# Minibinder design against a coil-containing protein

The site on this coil-containing protein posed a mixed chemical problem: exposed hydrophobic side chains lay among lysines and acidic residues, on a surface built from both helices and loops. A binder had to cover the nonpolar parts while accommodating the charges beside them. All structures and outcomes here came from computational prediction, and none was tested experimentally.

Target sequence: MAIKTLNKYRDSKGEEHLIAEMKTAKLTKAYQSNFAKLKTVKRAIKVKGYANPVQERRVKELDLVVKSLKAELVIRNPFDLDGILNHGI

Starting binder: NEEDEGLGGGSGRAIMERILRRNIPEYIEVMFLLVENLSPKEKKKYRKRVKDLRRKTKKSKDVYLSYELVNDLIIEVIKEYKKHRAANQ

Folding the sequences together gives this model.
């Protein structure tokens, strides 16, 4: 099934932002933060050897958020993909 | 070491090829995500073009040509996506 990207991002304070309108610096930090959360959940699943329904939903939700933020960063600067993928590493 | 920065530099070429090989599938993934937001006619057209390019880049040993073709297509996909986004505002 094809998945459309999200139009809105809910930050840690619970505030909603239109992704297309977020400043690039905030968008980058949101991408890095959510990518880290996704990696943490995936690592926990790998250690346990299976995913319960809550973890499965969380991975799907985080994956969609991460992909949506990444797509917007690429739209803004397609020639800096390497910088986007580095996640500040 | 200007020679190491050019096409003739052995370590410079190896590093650049690694970067390009990593980035190509990431651009392709982003293109698929963006294409899902286009009109039905444009979606069908661009899905086929992205699929064909993915196949071509997987078979090709010329990573520089592959990267050029990927860059050309993502620029086109982004333009179409922006037109669709503006029309739906």
């Amino acid at each position: 099934m094809a998945i459309k990207t999200l139009n809105k991002y809910r930050d840690s304070k619970g505030e909603e932002h239109l992704i297309a309108e977020m400043k690039t610096a905030k968008l980058t930090k949101a991408y890095q933060s959510n990518f880290a959360k996704l990696k943490t959940v995936k690592r926990a699943i790998k250690v346990k050897g299976y995913a319960n329904p809550v973890q499965e939903r969380r991975v799907k939700e985080l994956d969609l958020v991460v992909k949506s933020l990444k797509a917007e960063l690429v739209i803004r600067n397609p020639f800096d993909l390497d910088g986007i993928l580095n996640h500040g590493i | 070491n200007e020679e190491d920065e050019g096409l003739g530099g052995g370590s410079g070429r190896a590093i650049m090829e690694r970067i390009l090989r990593r980035n190509i599938p990431e651009y392709i993934e982003v293109m698929f995500l963006l294409v899902e937001n286009l009109s039905p006619k444009e979606k069908k057209k661009y899905r086929k073009r992205v699929k064909d390019l993915r196949r071509k880049t997987k078979k090709s040993k010329d990573v520089y040509l592959s990267y050029e073709l990927v860059n050309d297509l993502i620029i086109e996909v982004i333009k179409e996506y922006k037109k669709h986004r503006a029309a739906n505002q």

The starting binder met the target with its first and third helices. Each variant was built on the best design so far, the incumbent, and compared with it.

## E29K and I78L

E29K with I78L left the binder's predicted hold on the target much looser. E29, in helix 1, had formed salt bridges with target K67 and K70, while I78, in helix 3, had rested against target I75 and P78. The variant had no reliable docked structure. Placing a lysine opposite two lysines probably turned attraction into repulsion, although the reshaped side chain at 78 may also have mattered.

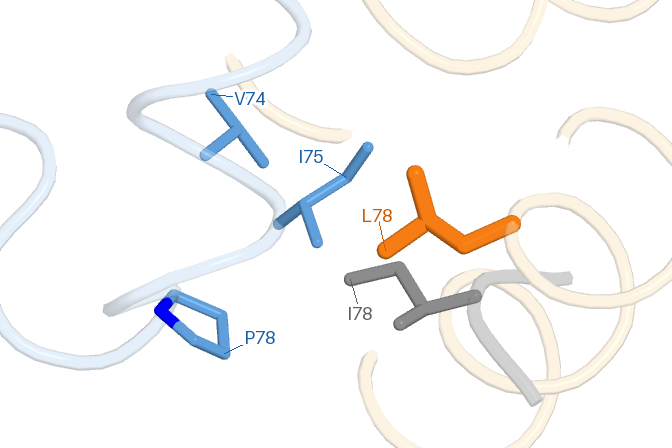
Binder I78L beside target V74, I75 and P78, with the old side chain in gray, the new one in orange and target residues in blue. Only one of the repeated predictions is pictured each time, with dashes for its possible hydrogen bonds; the description keeps to bonds found in a majority of the models.

## L33M and L34E

L33M with L34E was predicted to be strongly unfavorable for binding. These helix 1 leucines had lain against target K67 and I75, respectively, and the variant's placement was uncertain. Glutamate at 34 was the likelier cause, since pressing a charge against isoleucine costs hydration and offers no polar partner.

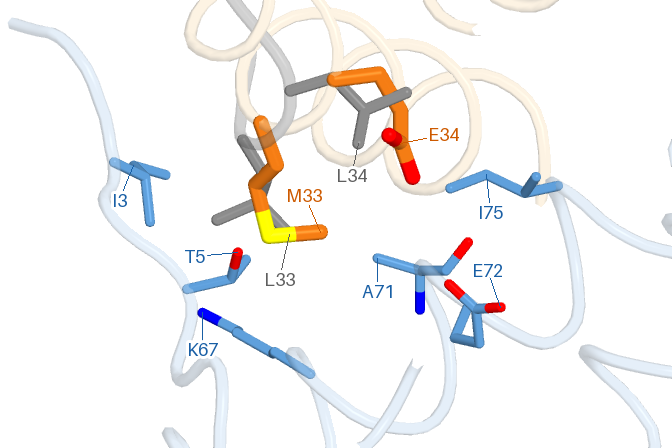
Binder L33M and L34E with target I3, T5, K67, A71, E72 and I75.

## E36T and R85A

Relative to the incumbent, E36T with R85A greatly weakened the modelled association. E36, in helix 1, had touched target A2, and R85, in helix 3, had paired with target E72. No dependable binding arrangement emerged. Alanine could not make that salt bridge and threonine had less reach than glutamate, so either could have been responsible.

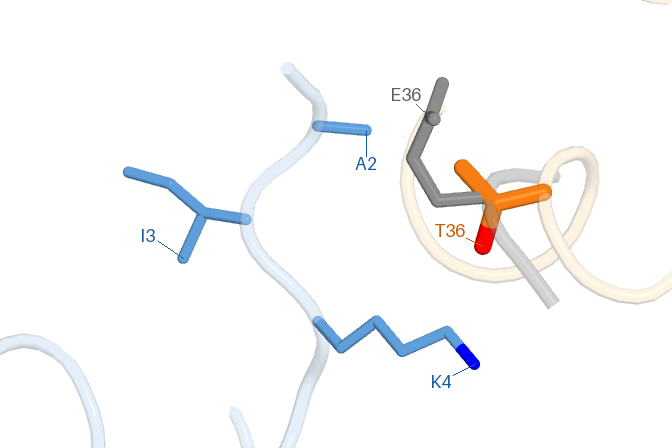
Binder E36T near target A2, I3 and K4.

## N71L and Y81F

The predicted change in binding for N71L with Y81F was an increase. In helix 3, N71 had made no lasting contact, whereas L71 reached target F79. F81 kept the tyrosine's contact with target I75, and binder R85 gained one with target A20. Leucine against an aromatic ring plausibly buried more nonpolar surface, though removing the tyrosine hydroxyl may also have helped. Both mutations were carried forward.

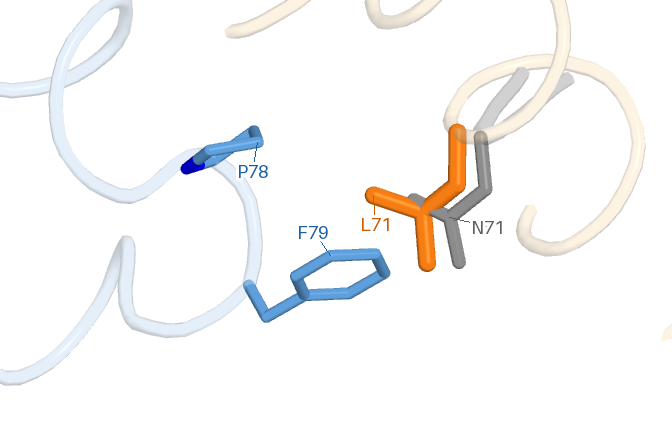
Binder N71L beside target P78 and F79.

## R22L and L33D

The computed effect of R22L with L33D on binding was strongly negative. R22, in helix 1, had formed a salt bridge with target D82, and L33 had nestled against target T5 and K67. The variant could not be placed with confidence. Leucine removed a charge pair, while aspartate, despite the nearby lysine, was probably a poor substitute for nonpolar packing.

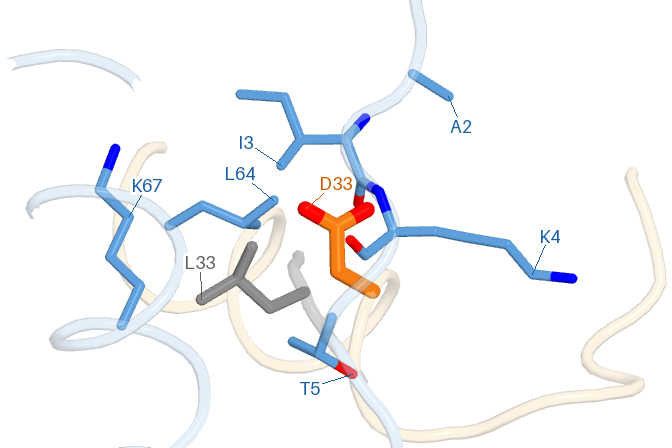
Binder L33D, laid onto the earlier design's pose, with target T5, L64, K67 and neighbors.

## E26Q and N37Y

With E26Q and N37Y swapped in, the design ended up a weaker predicted binder. Both sat in helix 1. E26 had paired with target K70 and touched target L85; Q26 touched target L81 instead. N37 had only grazed target K4 and T5, whereas Y37 leaned on K4 and hydrogen-bonded to T5, including its backbone. Binder R85 lost target A20. The tyrosine's new contacts apparently did not offset the pair's costs.

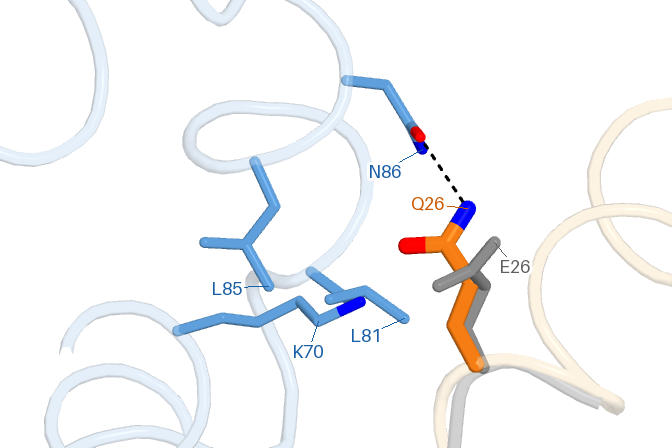
Binder E26Q with target K70, L81, L85 and N86.

## E26Y and R85I

E26Y with R85I left the modelled grip on the target far looser, with no trustworthy docked structure. Neither replacement could keep the old salt bridges, from binder E26 to target K70 and from binder R85 to target E72. Tyrosine also added bulk, and isoleucine may have been too short to reach target A20. R85 had now been replaced twice with a large predicted loss, though never alone.

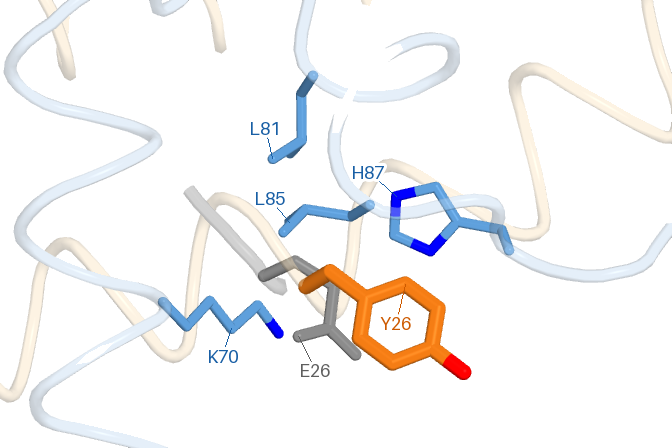
Binder E26Y with target K70, L81, L85 and H87.

## E26V and L33M

E26V with L33M was computed to be favorable for binding. V26 gave up the salt bridge and the contact with target L85, lying instead against target K70 and L81. M33 retained the leucine's contacts with target T5 and K67, and binder E36 gained target K4. The charge pair at 26 was thus dispensable, perhaps because compact valine suited the neighboring leucine and the lysine's hydrocarbon stem. Methionine's presence here also pointed to L34E as the earlier liability. Both mutations joined the incumbent.

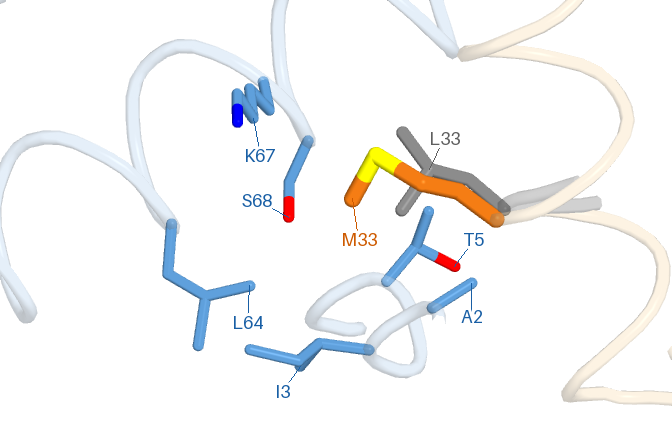
Binder L33M with target T5, L64, K67 and neighbors.

## E36D and I75Y

Against the incumbent, E36D with I75Y sharply weakened the predicted association. D36 kept target A2 and hydrogen-bonded to the backbone of target I3, but lost target K4. In helix 3, binder I75 had touched target F79, whereas Y75 found no stable partner. Binder V26 also lost target K70, and binder N37 lost the contact with target K4 and hydrogen bond to T5 that it had by then acquired. The shorter acid and larger ring may together have disturbed the binder's seating.

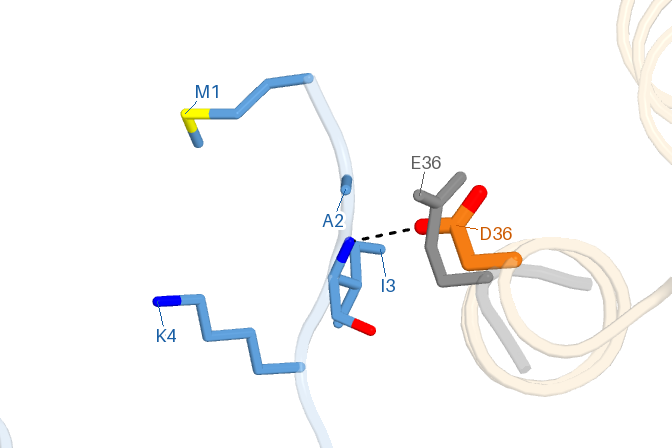
Binder E36D with target M1, A2, I3 and K4.

## F32S and K83A

Predicted binding increased with F32S and K83A. Position 32, in helix 1, only brushed target A2 before and after, and position 83, in helix 3, made no persistent contact with either side chain. The contacts did not explain the gain. Both mutations were retained.

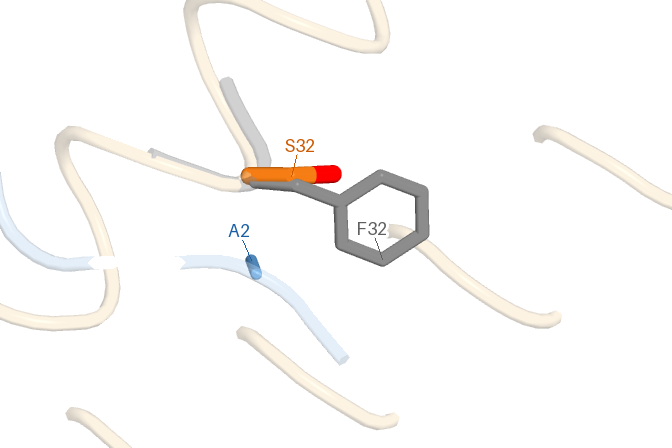
Binder F32S near target A2.

## E36D and R85L

E36D with R85L had a strongly negative effect on modelled binding. E36 had spanned target A2, I3 and K4, but D36 reached only A2. L85 lost both of the arginine's partners, target A20 and E72. Both positions appeared to need length, and 85 probably charge too, although their shares of the loss could not be separated.

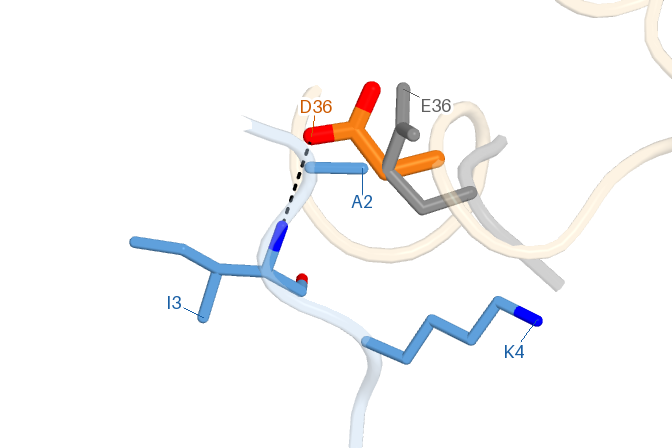
Binder E36D beside target A2, I3 and K4.

## G8K and I75V

With G8K and I75V, the design was expected to bind about as well as the incumbent. Position 8, in a binder loop, stayed out of steady contact, and V75 preserved the isoleucine's contact with target F79. A slightly smaller branched side chain seemed sufficient there. Neither mutation was adopted.

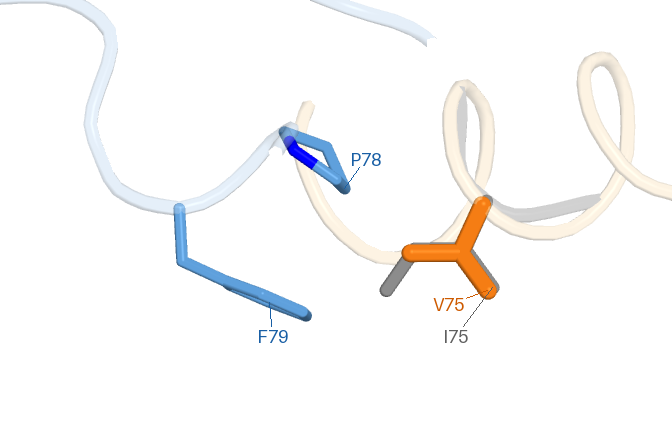
Binder I75V beside target P78 and F79.

## N23H and N37Q

N23H with N37Q left the predicted hold considerably looser. N23, in helix 1, had touched target L81 and hydrogen-bonded to target D82; H23 touched both without that bond. Q37 kept the hydrogen bond to target T5 but lost K4. Binder E36 lost target A2 and K4, while binder V26 gained target L85. Glutamine's extra methylene may have displaced the target's N-terminal loop.

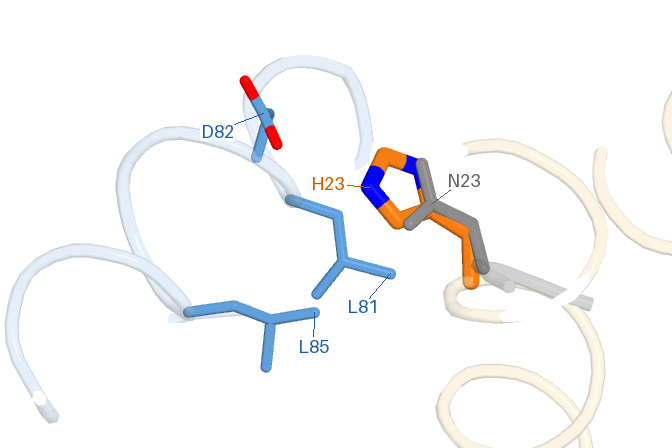
Binder N23H with target L81, D82 and L85.

## N37Q and K51A

N37Q with K51A was markedly unfavorable for computed binding. Position 51, in helix 2, had no steady target contact in either form. Q37 again held target T5 but lost K4, binder E36 again lost target A2 and K4, and binder R85 lost target A20. The recurring pattern implicated glutamine.

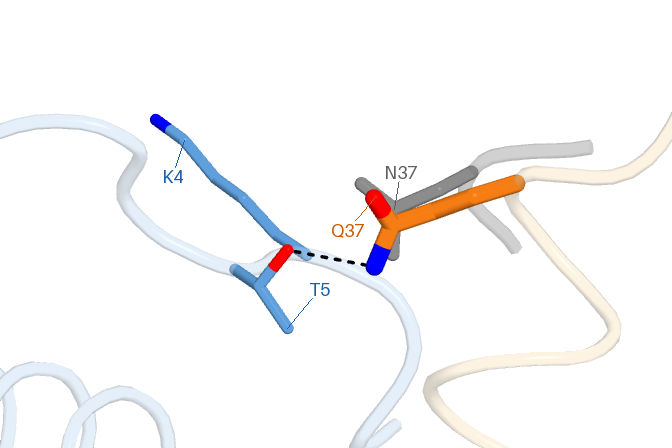
Binder N37Q beside target K4 and T5.

## N23H and L65K

Relative to the incumbent, N23H with L65K did not appreciably alter the predicted association. This time H23 kept both the contact with target L81 and the hydrogen bond to target D82. Position 65, in helix 3, remained without a regular partner. Histidine could apparently stand in for asparagine, further implicating N37Q in the earlier pairing. The incumbent stayed.

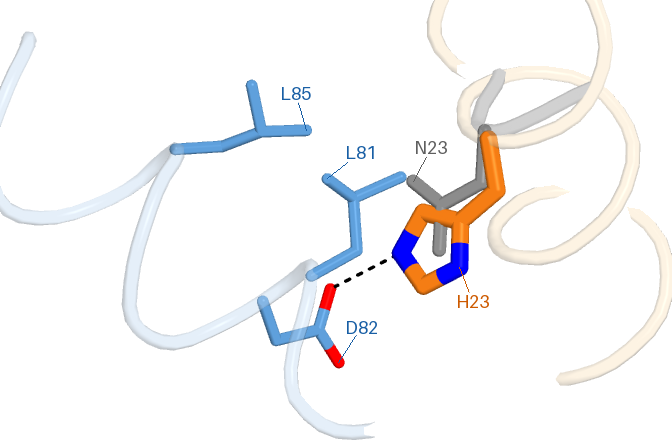
Binder N23H near target L81, D82 and L85.

## K82D and R85Q

The modelled change in binding for K82D with R85Q was a large decrease. Binder K82, in helix 3, had only skimmed target I75, while R85 had engaged target A20 and E72. The variant's position on the target was unresolved. Neutral glutamine could not replace the salt bridge, and the added aspartate may have repelled target E72.

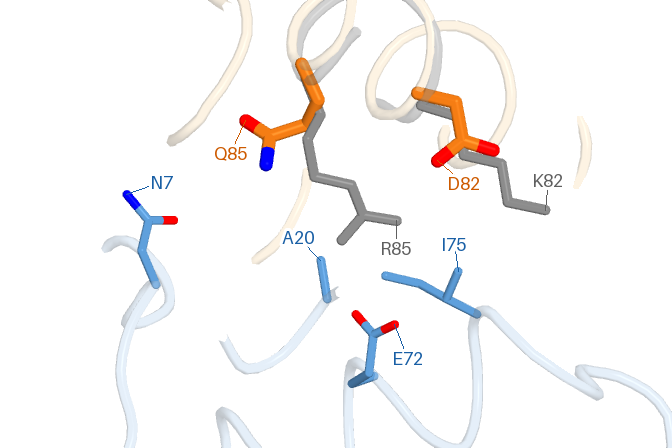
Binder R85Q and K82D, laid onto the earlier design's pose, with target N7, A20, E72 and I75.

## V26T and I78Y

The predicted effect of V26T with I78Y was strongly negative. V26 had rested on target L81, and binder I78 on target I75 and P78; the variant gave no reliable complex. Threonine put a hydroxyl into a nonpolar contact, and tyrosine may have crowded the other site. With leucine also appearing in a large predicted loss, position 78 seemed sensitive to shape, though neither substitution was isolated.

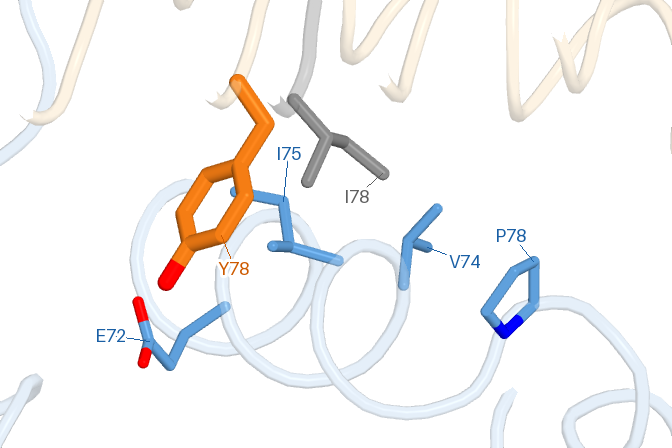
Binder I78Y with target E72, V74, I75 and P78.

## D4A and N37Q

Swapping in D4A and N37Q produced a much weaker predicted binder. Position 4, in a binder loop, made no sustained contact before or after. Once more Q37 kept target T5 but lost K4, and binder E36 lost target A2 and K4; binder M33 gained target I3. The same disruption alongside three different mutations strongly suggested that glutamine fitted this loop poorly.

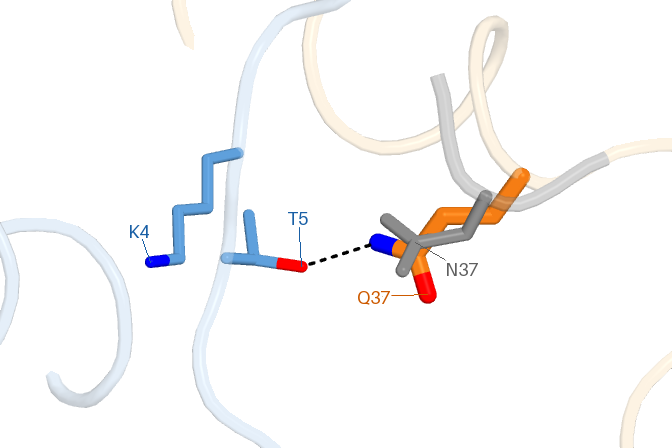
Binder N37Q with target K4 and T5.

## The resulting design

The best design carried E26V, F32S, L33M, N71L, Y81F and K83A. It was predicted to bind far better than the start, with a confidently modelled interface.

Final binder: NEEDEGLGGGSGRAIMERILRRNIPVYIEVMSMLVENLSPKEKKKYRKRVKDLRRKTKKSKDVYLSYELVLDLIIEVIKEFKAHRAANQ

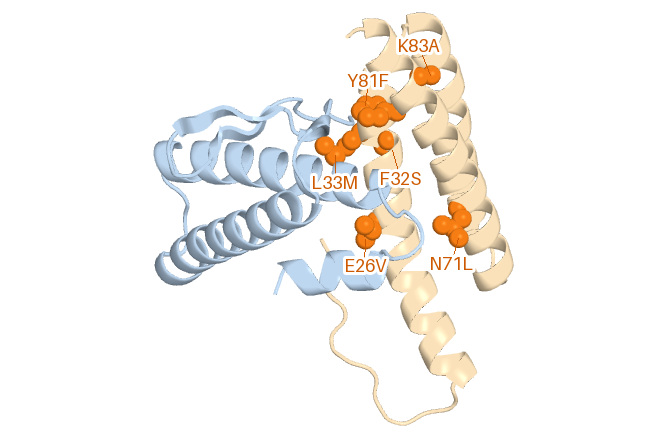
The final complex, with the target pale blue, the binder pale orange and side chains that differ from the start as orange spheres.

## What the target wanted

The predictions favored a nonpolar center. In helix 1, binder V26, Y27, V30 and L34 covered target A71, V74, I75, P78 and L81, with Y27 also hydrogen-bonding to the P78 backbone, while M33 lay against target T5 and K67. In helix 3, binder L71 and I75 (or valine) met target F79, and binder I78 and F81 met target I75.

Around that center, the predictions favored polar side chains of suitable charge and length: binder E29 for target K67, R85 for target E72, asparagine or histidine at 23 for target D82, and E36 and N37 for the target's N-terminal loop.

The clearest mutation to avoid was N37Q. The predictions also disfavored variants that shortened binder E36, replaced R85 or I78, reversed the charge at 29, put acids at 33 or 34, or placed tyrosine at 26 or 75, although these mutations were only ever tried in pairs.